Varying an antibody against the DivIB POTRA domain

The target was the POTRA domain of the cell division protein DivIB from Pediococcus pentosaceus. The site was a lysine-rich surface spanning a helix, neighbouring strands and their loops.

Target sequence: SRVQKFSVSGNKRVSTAKILKNVSIKKNDVILTSIFKEGKFENNLLKKNTDIKDATVSISWSGKVKIKVKEN

Starting antibody Fv: VH: QVQLVQSGAEVKKPGASVKVSCKASGYDHDFLQFNWVRQAPRQGLEWMGMIDLNSGFKRYAQKFKDRVTMTRDTSTSTVYMELSSLRSEDTAVYYCARFPLEYIPFEEDYWGQGTLVTVSS VL: DIVMTQTPLSLSVTPGQPASISCRSSESLLLGNGDYGLYWYLHKPGQPPQLLIYLGSNRASGVPDRFSGSGSGTDFTLKISRVEAEDVGVYYCMQHGTDYGTFGGGTKVEIK

Predicted structure:
């Protein structure tokens, strides 16, 4: 199955679109390969966005990606 | 089908303010970025700014930053653009729009029907 | 701010003939994944703008294949292989990365 939906929360000063661009998960990415890379996606987001202090990326087998951030 | 429905036409005097609404319906998404674009007579399309419905993040074009305020009401899926200190050159059709975003499930755009704002003395 | 410059300002085209519209940006529009944050719109009187091309070269759903987008970096082109009466209107390029947009000045296309 494949990535179908995204949910982003915790951002106020960083746009949702910028977070989605920088997490580097796309619609239709393969869930099996993506679900084991959550930490990598979190690190990518932190590396690319100096305004984000903390990030959690959760990928479900249903294809929903949840991204929670804490800003500086 | 996603629809963006804007408030009706308005006539204002110079120095007044106008607040245009844009209500989104027909979808179930957690992240909606709304852009405001205007076109004055004999002018091209002009980006005014954006607001993210869910987070409230906003960015204004430099030209408008001192006069524009964008707000949202998540309970009604509605965004607002308020332009203050109106001048005759602010007479325009104002659009709300969602632009394509490559990294989310939408590769389509959506535009409201446009709101004519006329500023005359 | 990123400046978008379109040429020409207007075109008068015999039906069935090709048309070409150029757009130049003041900065590279290259995105991190190799795509370009460059879009082409057609704006007809009395209607909202209609998306034709997204991310530099991709045709939007329902857009005829006579429309094509090309280019890279700062220089982009919209081509119409055969202009039809329904193609009349003002064409705009737009740059958009994530949370900031800019339109070109527009190119009016008319039928001779």
């Amino acid at each position: 199955s494949r990535v179908q939906k995204f949910s982003v929360s915790g951002n106020k000063r960083v746009s949702t679109a910028k977070i989605l661009k920088n997490v580097s998960i796309k619609k239709n990415d393969v869930i099996l390969t993506s679900i084991f890379k959550e930490g990598k996606f979190e690190n990518n987001l932190l590396k690319k966005n100096t305004d984000i202090k903390d990030a959690t990326v959760s990928i479900s087998w249903s294809g929903k990606v949840k991204i929670k951030v804490k800003e500086n | 089908q996603v629809q963006l429905v804007q408030s009706g036409a308005e006539v204002k005097k110079p120095g007044a303010s106008v607040k245009v609404s844009c209500k989104a319906s027909g979808y179930d998404h957690d992240f909606l970025q709304f852009n405001w674009v205007r076109q004055a007579p004999r002018q091209g399309l002009e980006w005014m700014g954006m607001i993210d419905l869910n987070s409230g993040f906003k960015r204004y074009a430099q030209k408008f930053k001192d006069r524009v305020t964008m707000t949202r009401d998540t309970s009604t899926s509605t965004v607002y653009m308020e332009l203050s200190s109106l001048r005759s050159e602010d007479t325009a059709v104002y659009y709300c729009a969602r632009f394509p975003l490559e990294y989310i499930p939408f590769e389509e755009d959506y535009w409201g029907q446009g709101t004519l704002v006329t500023v005359s003395s | 701010d990123i400046v978008m410059t379109q040429t020409p300002l207007s075109l008068s085209v015999t039906p069935g003939q090709p048309a070409s519209i150029s757009c130049r940006s003041s900065e590279s529009l290259l995105l991190g994944n190799g795509d370009y944050g460059l879009y082409w719109y057609l704006h007809k009187p009395g209607q909202p703008p209609q998306l034709l091309i997204y991310l530099g070269s991709n045709r939007a759903s329902g857009v005829p294949d006579r429309f094509s987008g090309s280019g890279s970096g700062t220089d982009f082109t919209l081509k119409i292989s055969r202009v039809e009466a329904e193609d009349v209107g003002v064409y705009y390029c737009m740059q958009h990365g994530t949370d900031y947009g800019t339109f070109g000045g527009g190119t009016k296309v008319e039928i001779k």

All structures and outcomes here were computed predictions, not measurements. Binder residues carry H: or L: for the heavy or light chain, and target residues have no prefix. Numbering is sequential along each chain.

In the starting model, CDR-H1 lay against S7, T16 and L20, while CDR-H2 reached V8 and the stretch from N11 to T16. CDR-H3 met L20, K21 and K27, and CDR-L3 rested on S15 and the helix. Each variant was built from and compared with the best design so far, the incumbent.

Predicted engagement of the target by the H:D52->E variant intensified. In CDR-H2, the aspartate had hydrogen-bonded to the side chain and backbone of T16. Glutamate kept those bonds, added one to the A17 backbone and packed against S15 and T16. Its extra reach probably placed the carboxylate better at the start of the helix, where exposed backbone amides welcome negative charge. This variant became the incumbent.

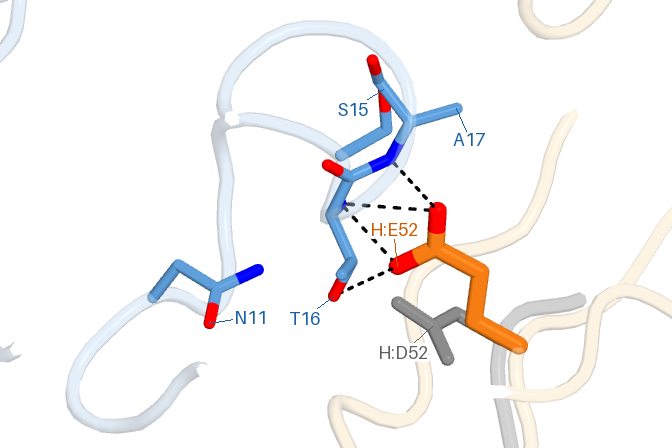
H:D52->E, with the old side chain in gray, the new one in orange and target residues N11, S15, T16 and A17 in blue. Here and below, any dashes link polar atoms that lie close in one sampled model; the text follows the consensus of the predictions, so the two can differ.

With L:T98->S, the binder was predicted to hold the target about as tightly as the incumbent. Threonine in CDR-L3 had touched A17 and K21, whereas serine reached only A17, and H:S55 lost contact with N11. The threonine methyl apparently contributed little. The mutation was not kept.

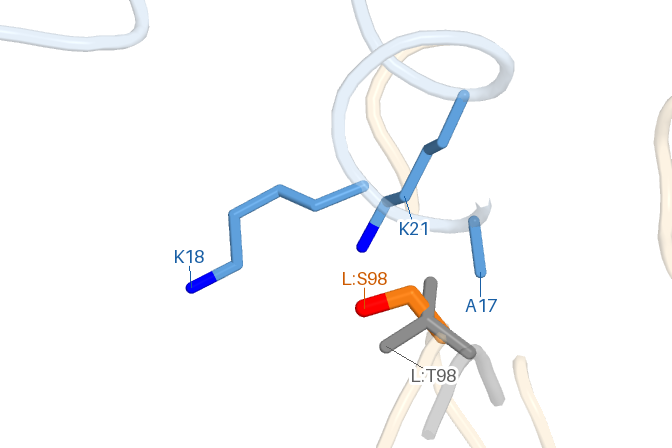
L:T98->S beside target residues A17, K18 and K21.

L:N33->G gave a binder predicted to be on par with the incumbent. The CDR-L1 asparagine had only grazed K26. Glycine hydrogen-bonded to that lysine through its backbone, but H:F31 lost its packing against L20. Gain and loss may have cancelled, and the incumbent stayed.

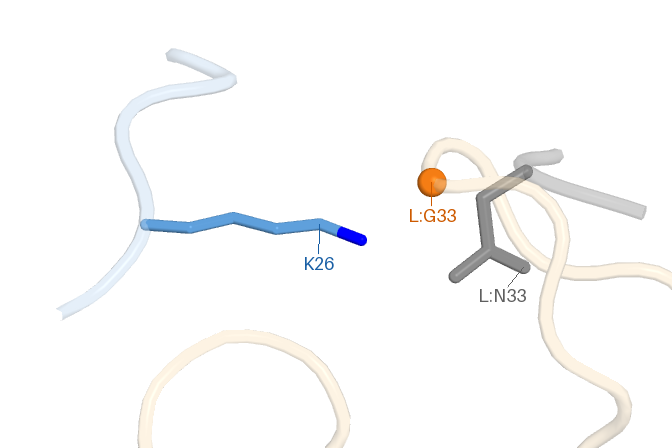
L:N33->G beside target residue K26.

H:Y103->E seemed to leave modelled affinity where it was. Both side chains lay against L20 and K21, although H:P105 lost contact with K27 in the variant. This CDR-H3 position apparently did not require a ring, perhaps because the carbon stem of glutamate supplied similar packing. Tyrosine was retained.

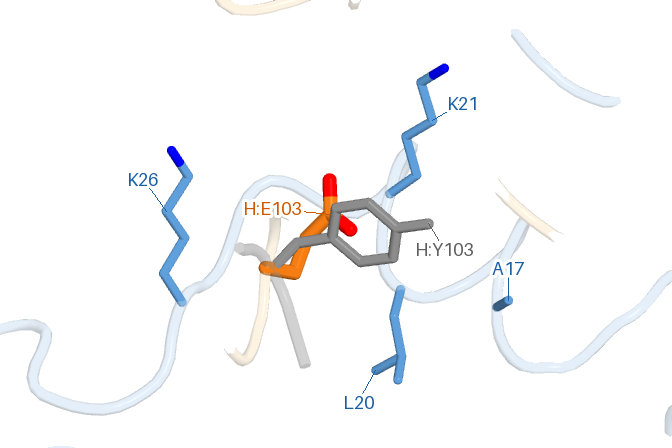
H:Y103->E with target residues A17, L20, K21 and K26.

Next came H:F31->L, and computed affinity was maintained. Phenylalanine in CDR-H1 had contacted T16 and L20. Leucine contacted F6 and L20, while neighbouring H:D30 stopped packing against S7. Either hydrophobic side chain seemed to suit this largely nonpolar patch, and the incumbent stood.

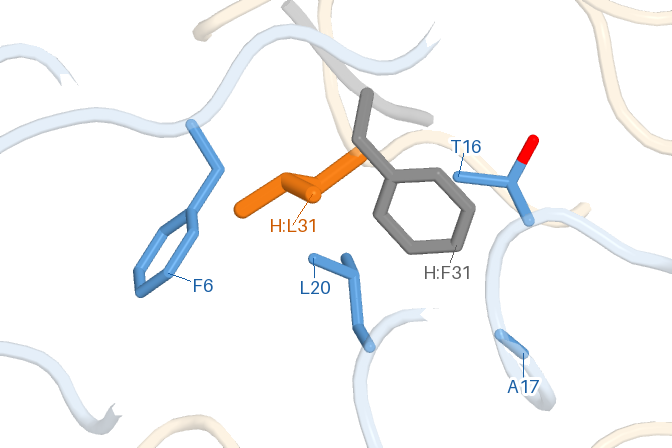
H:F31->L with target residues F6, T16, A17 and L20.

Modelled engagement by the H:N54->Y variant persisted essentially unchanged. In this comparison, neither asparagine nor tyrosine made a lasting target contact from CDR-H2, so the ring presumably found nothing useful to rest on. It was not carried forward.

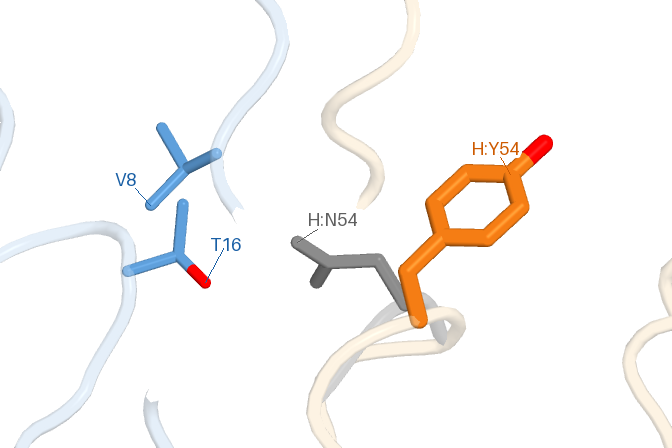
H:N54->Y near target residues V8 and T16.

With H:P105->Y, the binder was predicted to hold the target more tightly. Proline in CDR-H3 had packed against F6 and K27 and hydrogen-bonded to K27 through its backbone, yet tyrosine made no consistent contact. Elsewhere, H:D30 shifted its packing from S7 to K5, and H:S55 left N11. These contacts did not explain the gain, though removing proline may have freed the loop to settle differently. The variant became the incumbent.

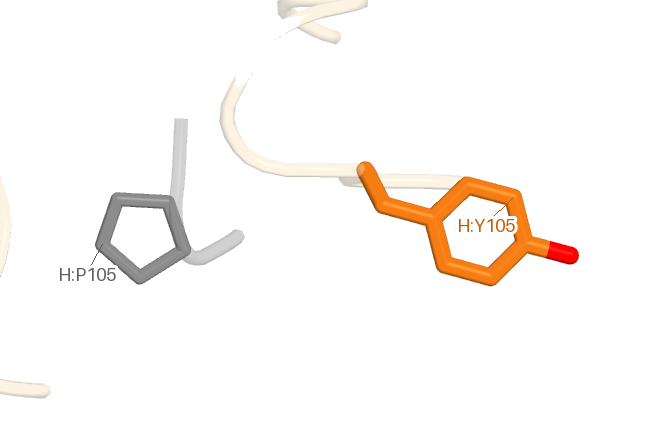
H:P105->Y, with the old binder laid onto the new pose and no target residue close enough to draw.

H:F106->D + L:N33->D gave a binder predicted to be better than the incumbent. In CDR-H3, phenylalanine had lacked a stable partner, whereas aspartate packed against K27 and formed a salt bridge with it. L:D33 merely brushed K26, as asparagine had. In CDR-H1, H:H29 gained packing against F6 and a hydrogen bond to its backbone, and H:D30 exchanged packing against K5 for a salt bridge. H:F31 lost A17, and H:F57 lost V14. Charge pairing with the lysines plausibly helped, but neither mutation was tested alone. Both entered the incumbent.

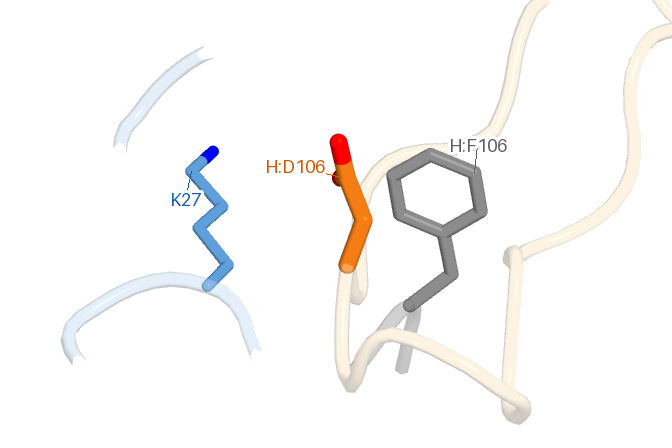
H:F106->D beside target residue K27.

Predicted engagement by the H:F31->Y + H:D106->F variant waned. H:Y31 kept T16 and L20 but traded F6 for A17, and the restored H:F106 gave up the K27 salt bridge. H:H29 lost F6 and H:D30 lost its bridge to K5. New hydrogen bonds, from the H:Y103 backbone to K27 and from L:D99 to S15, apparently did not compensate. The result fitted a role for the K27 charge pair, although the added tyrosine hydroxyl could also have been responsible. Neither mutation was kept.

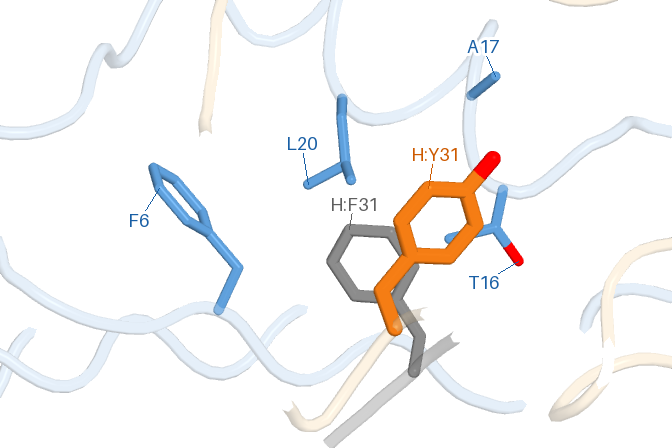
H:F31->Y with target residues F6, T16, A17 and L20.

H:D28->N + H:Y103->P seemed to leave modelled affinity lower. The CDR-H1 aspartate had skimmed Q4 and K5, while neutral asparagine made no lasting contact. H:P103 kept L20 and reached K26 but abandoned A17 and K21. Again, the H:H29 contacts with F6 and the H:D30 bridge to K5 disappeared, despite fresh packing elsewhere against A17 and V14. Removing charge near K5, constraining CDR-H3, or both could have caused the decline. The incumbent stayed.

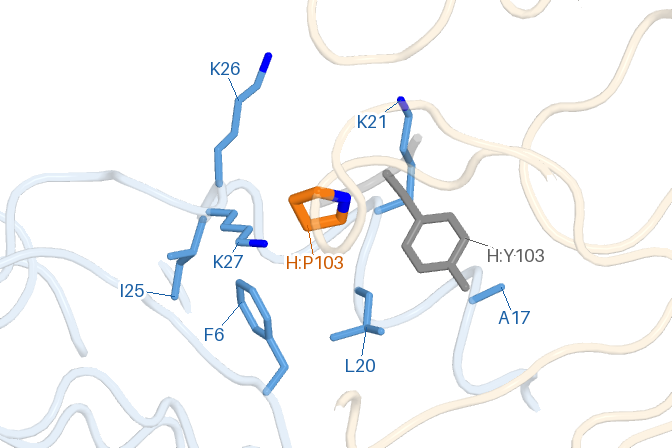
H:Y103->P among target residues including A17, L20, K21 and K26.

After H:D30->F + H:I104->Q, computed affinity worsened. H:D30 had formed salt bridges with K5 and K64 and a backbone-to-backbone hydrogen bond with F6. Phenylalanine offered only packing against F6, S7 and L20. H:I104 had nestled against F6 and L20 and paired its backbone with that of K27, whereas glutamine scarcely reached K27. H:H29 and H:F31 also lost F6. Each mutation looked chemically mismatched, with a nonpolar ring near lysines and a polar amide at a hydrophobic patch, but their costs could not be separated. Both were dropped.

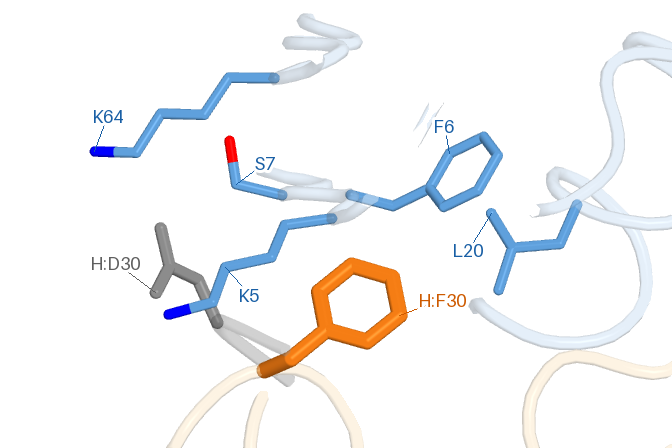
H:D30->F with target residues K5, F6, S7, L20 and K64.

Modelled engagement by the H:D30->H + H:S55->V variant weakened. Histidine still touched S7 but lost the bridges to K5 and K64 and the backbone bond to F6, and H:H29 let go of F6 too. In CDR-H2, valine kept the serine's contact with N11 and added K12. Loss of the aspartate, shared with the previous variant, seemed the likelier cause, though valine could not be cleared. The pair was set aside.

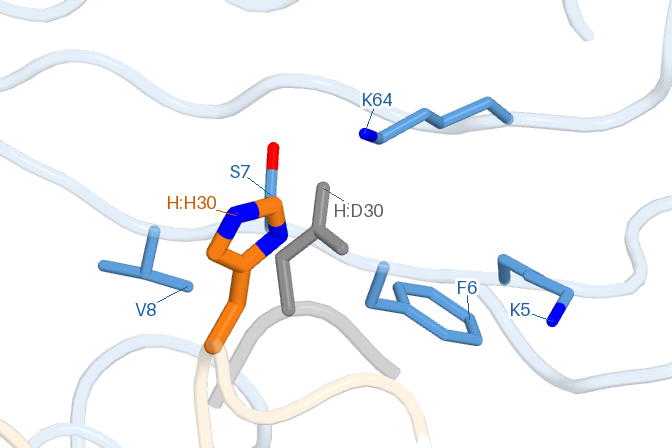
H:D30->H with target residues K5, F6, S7, V8 and K64.

With H:F57->G + L:D33->T, the binder was predicted to hold the target far more loosely. The CDR-H2 phenylalanine had lain against R13 and S15, and the light-chain aspartate had been just within reach of K26. The variant could not be placed reliably on the target, so there were no new contacts to interpret. Replacing a large ring with flexible glycine may have removed an important support, but the lost charge could also have mattered. Neither mutation was retained.

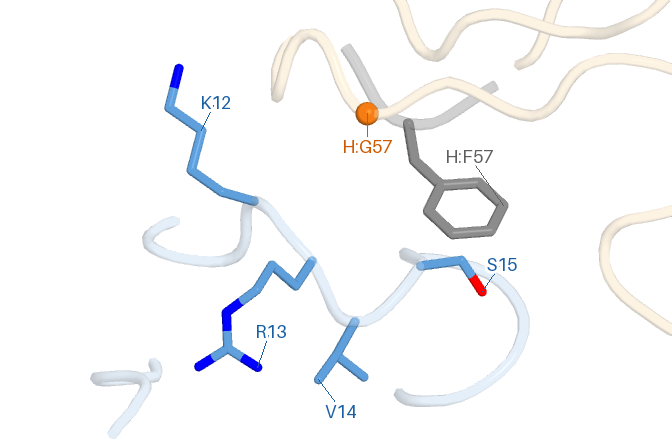
H:F57->G near target residues K12, R13, V14 and S15.

H:S55->E gave a binder predicted to be poorer than the incumbent. Serine had touched only N11. Glutamate added packing against S9, plus a salt bridge and a backbone hydrogen bond to K12. However, H:D30 lost its bridge to K5, H:F31 left F6, and H:I104 lost its backbone bond with K27. Together with new packing against V14, T16 and A17, this suggested that the binder had shifted toward the CDR-H2 side at the expense of more valuable contacts. Serine stayed.

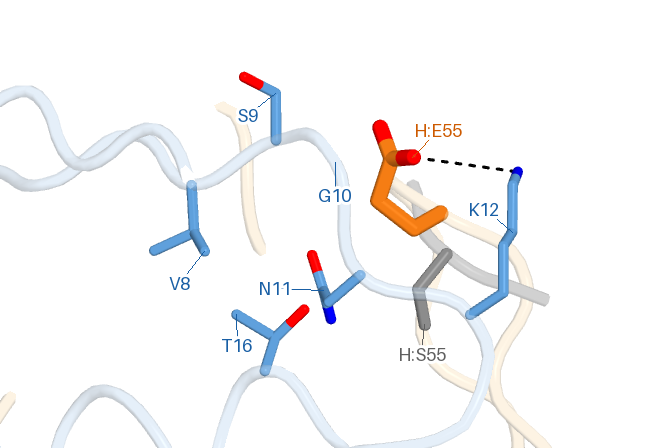
H:S55->E among target residues including S9, N11 and K12.

H:Y105->E appeared to leave computed affinity lower. In this incumbent, tyrosine rested against K26, and glutamate did the same without forming a salt bridge. Meanwhile, H:H29 lost its hydrogen bond to F6, H:D30 its bridge to K5, and H:F31 its packing against F6. Since tyrosine outranked both proline and glutamate here, it may have acted indirectly, by influencing how the loops sat on the target. The mutation was not kept.

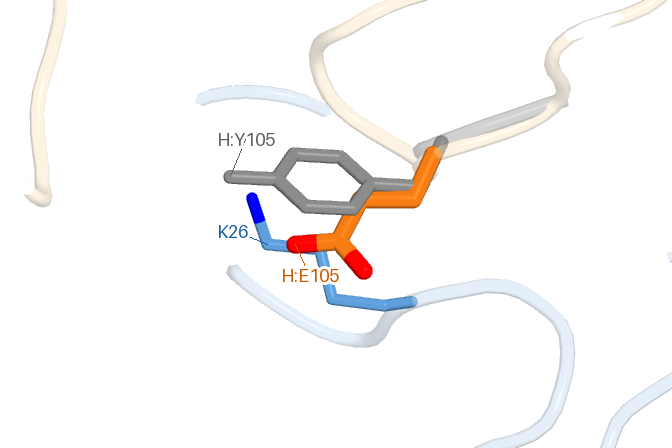
H:Y105->E beside target residue K26.

The best design overall carried H:D52->E + H:P105->Y + H:F106->D + L:N33->D. It was predicted to bind far better than the start, and its interface was modelled with confidence.

Final sequence: VH: QVQLVQSGAEVKKPGASVKVSCKASGYDHDFLQFNWVRQAPRQGLEWMGMIELNSGFKRYAQKFKDRVTMTRDTSTSTVYMELSSLRSEDTAVYYCARFPLEYIYDEEDYWGQGTLVTVSS VL: DIVMTQTPLSLSVTPGQPASISCRSSESLLLGDGDYGLYWYLHKPGQPPQLLIYLGSNRASGVPDRFSGSGSGTDFTLKISRVEAEDVGVYYCMQHGTDYGTFGGGTKVEIK

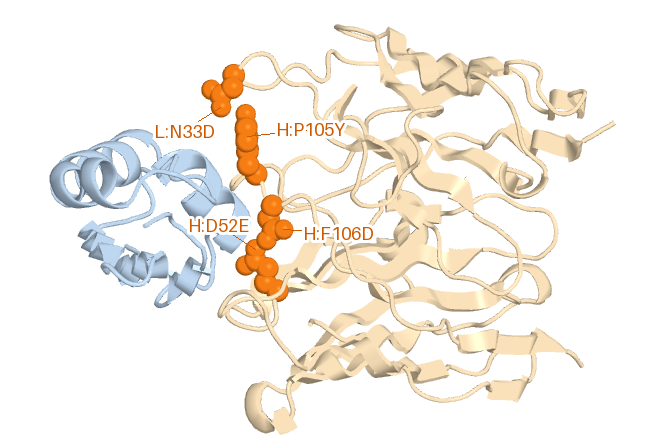
The final complex, with the target in pale blue, the binder in pale orange and side chains that differ from the start as orange spheres.

For this target, the predictions favored precisely placed acids: glutamate at H:52 for the helix start at T16 and A17, aspartate at H:30 for K5 and K64, and aspartate at H:106 for K27, accompanied by L:D33. They also favored hydrophobic cover over F6 and L20, from phenylalanine or leucine at H:31 and isoleucine at H:104, along with phenylalanine at H:57 against R13 and S15 and tyrosine at H:105. The preferences at H:30, H:57, H:104 and H:106, like that for L:D33, rested on paired mutations and were less certain.

The predictions argued against adding acids merely because a lysine was near, as at H:55 and H:105, and suggested caution with proline at H:103 or glycine at H:57. Most consistently, they disfavored changes that loosened the hold of CDR-H1 on K5 and F6, even when new contacts appeared elsewhere.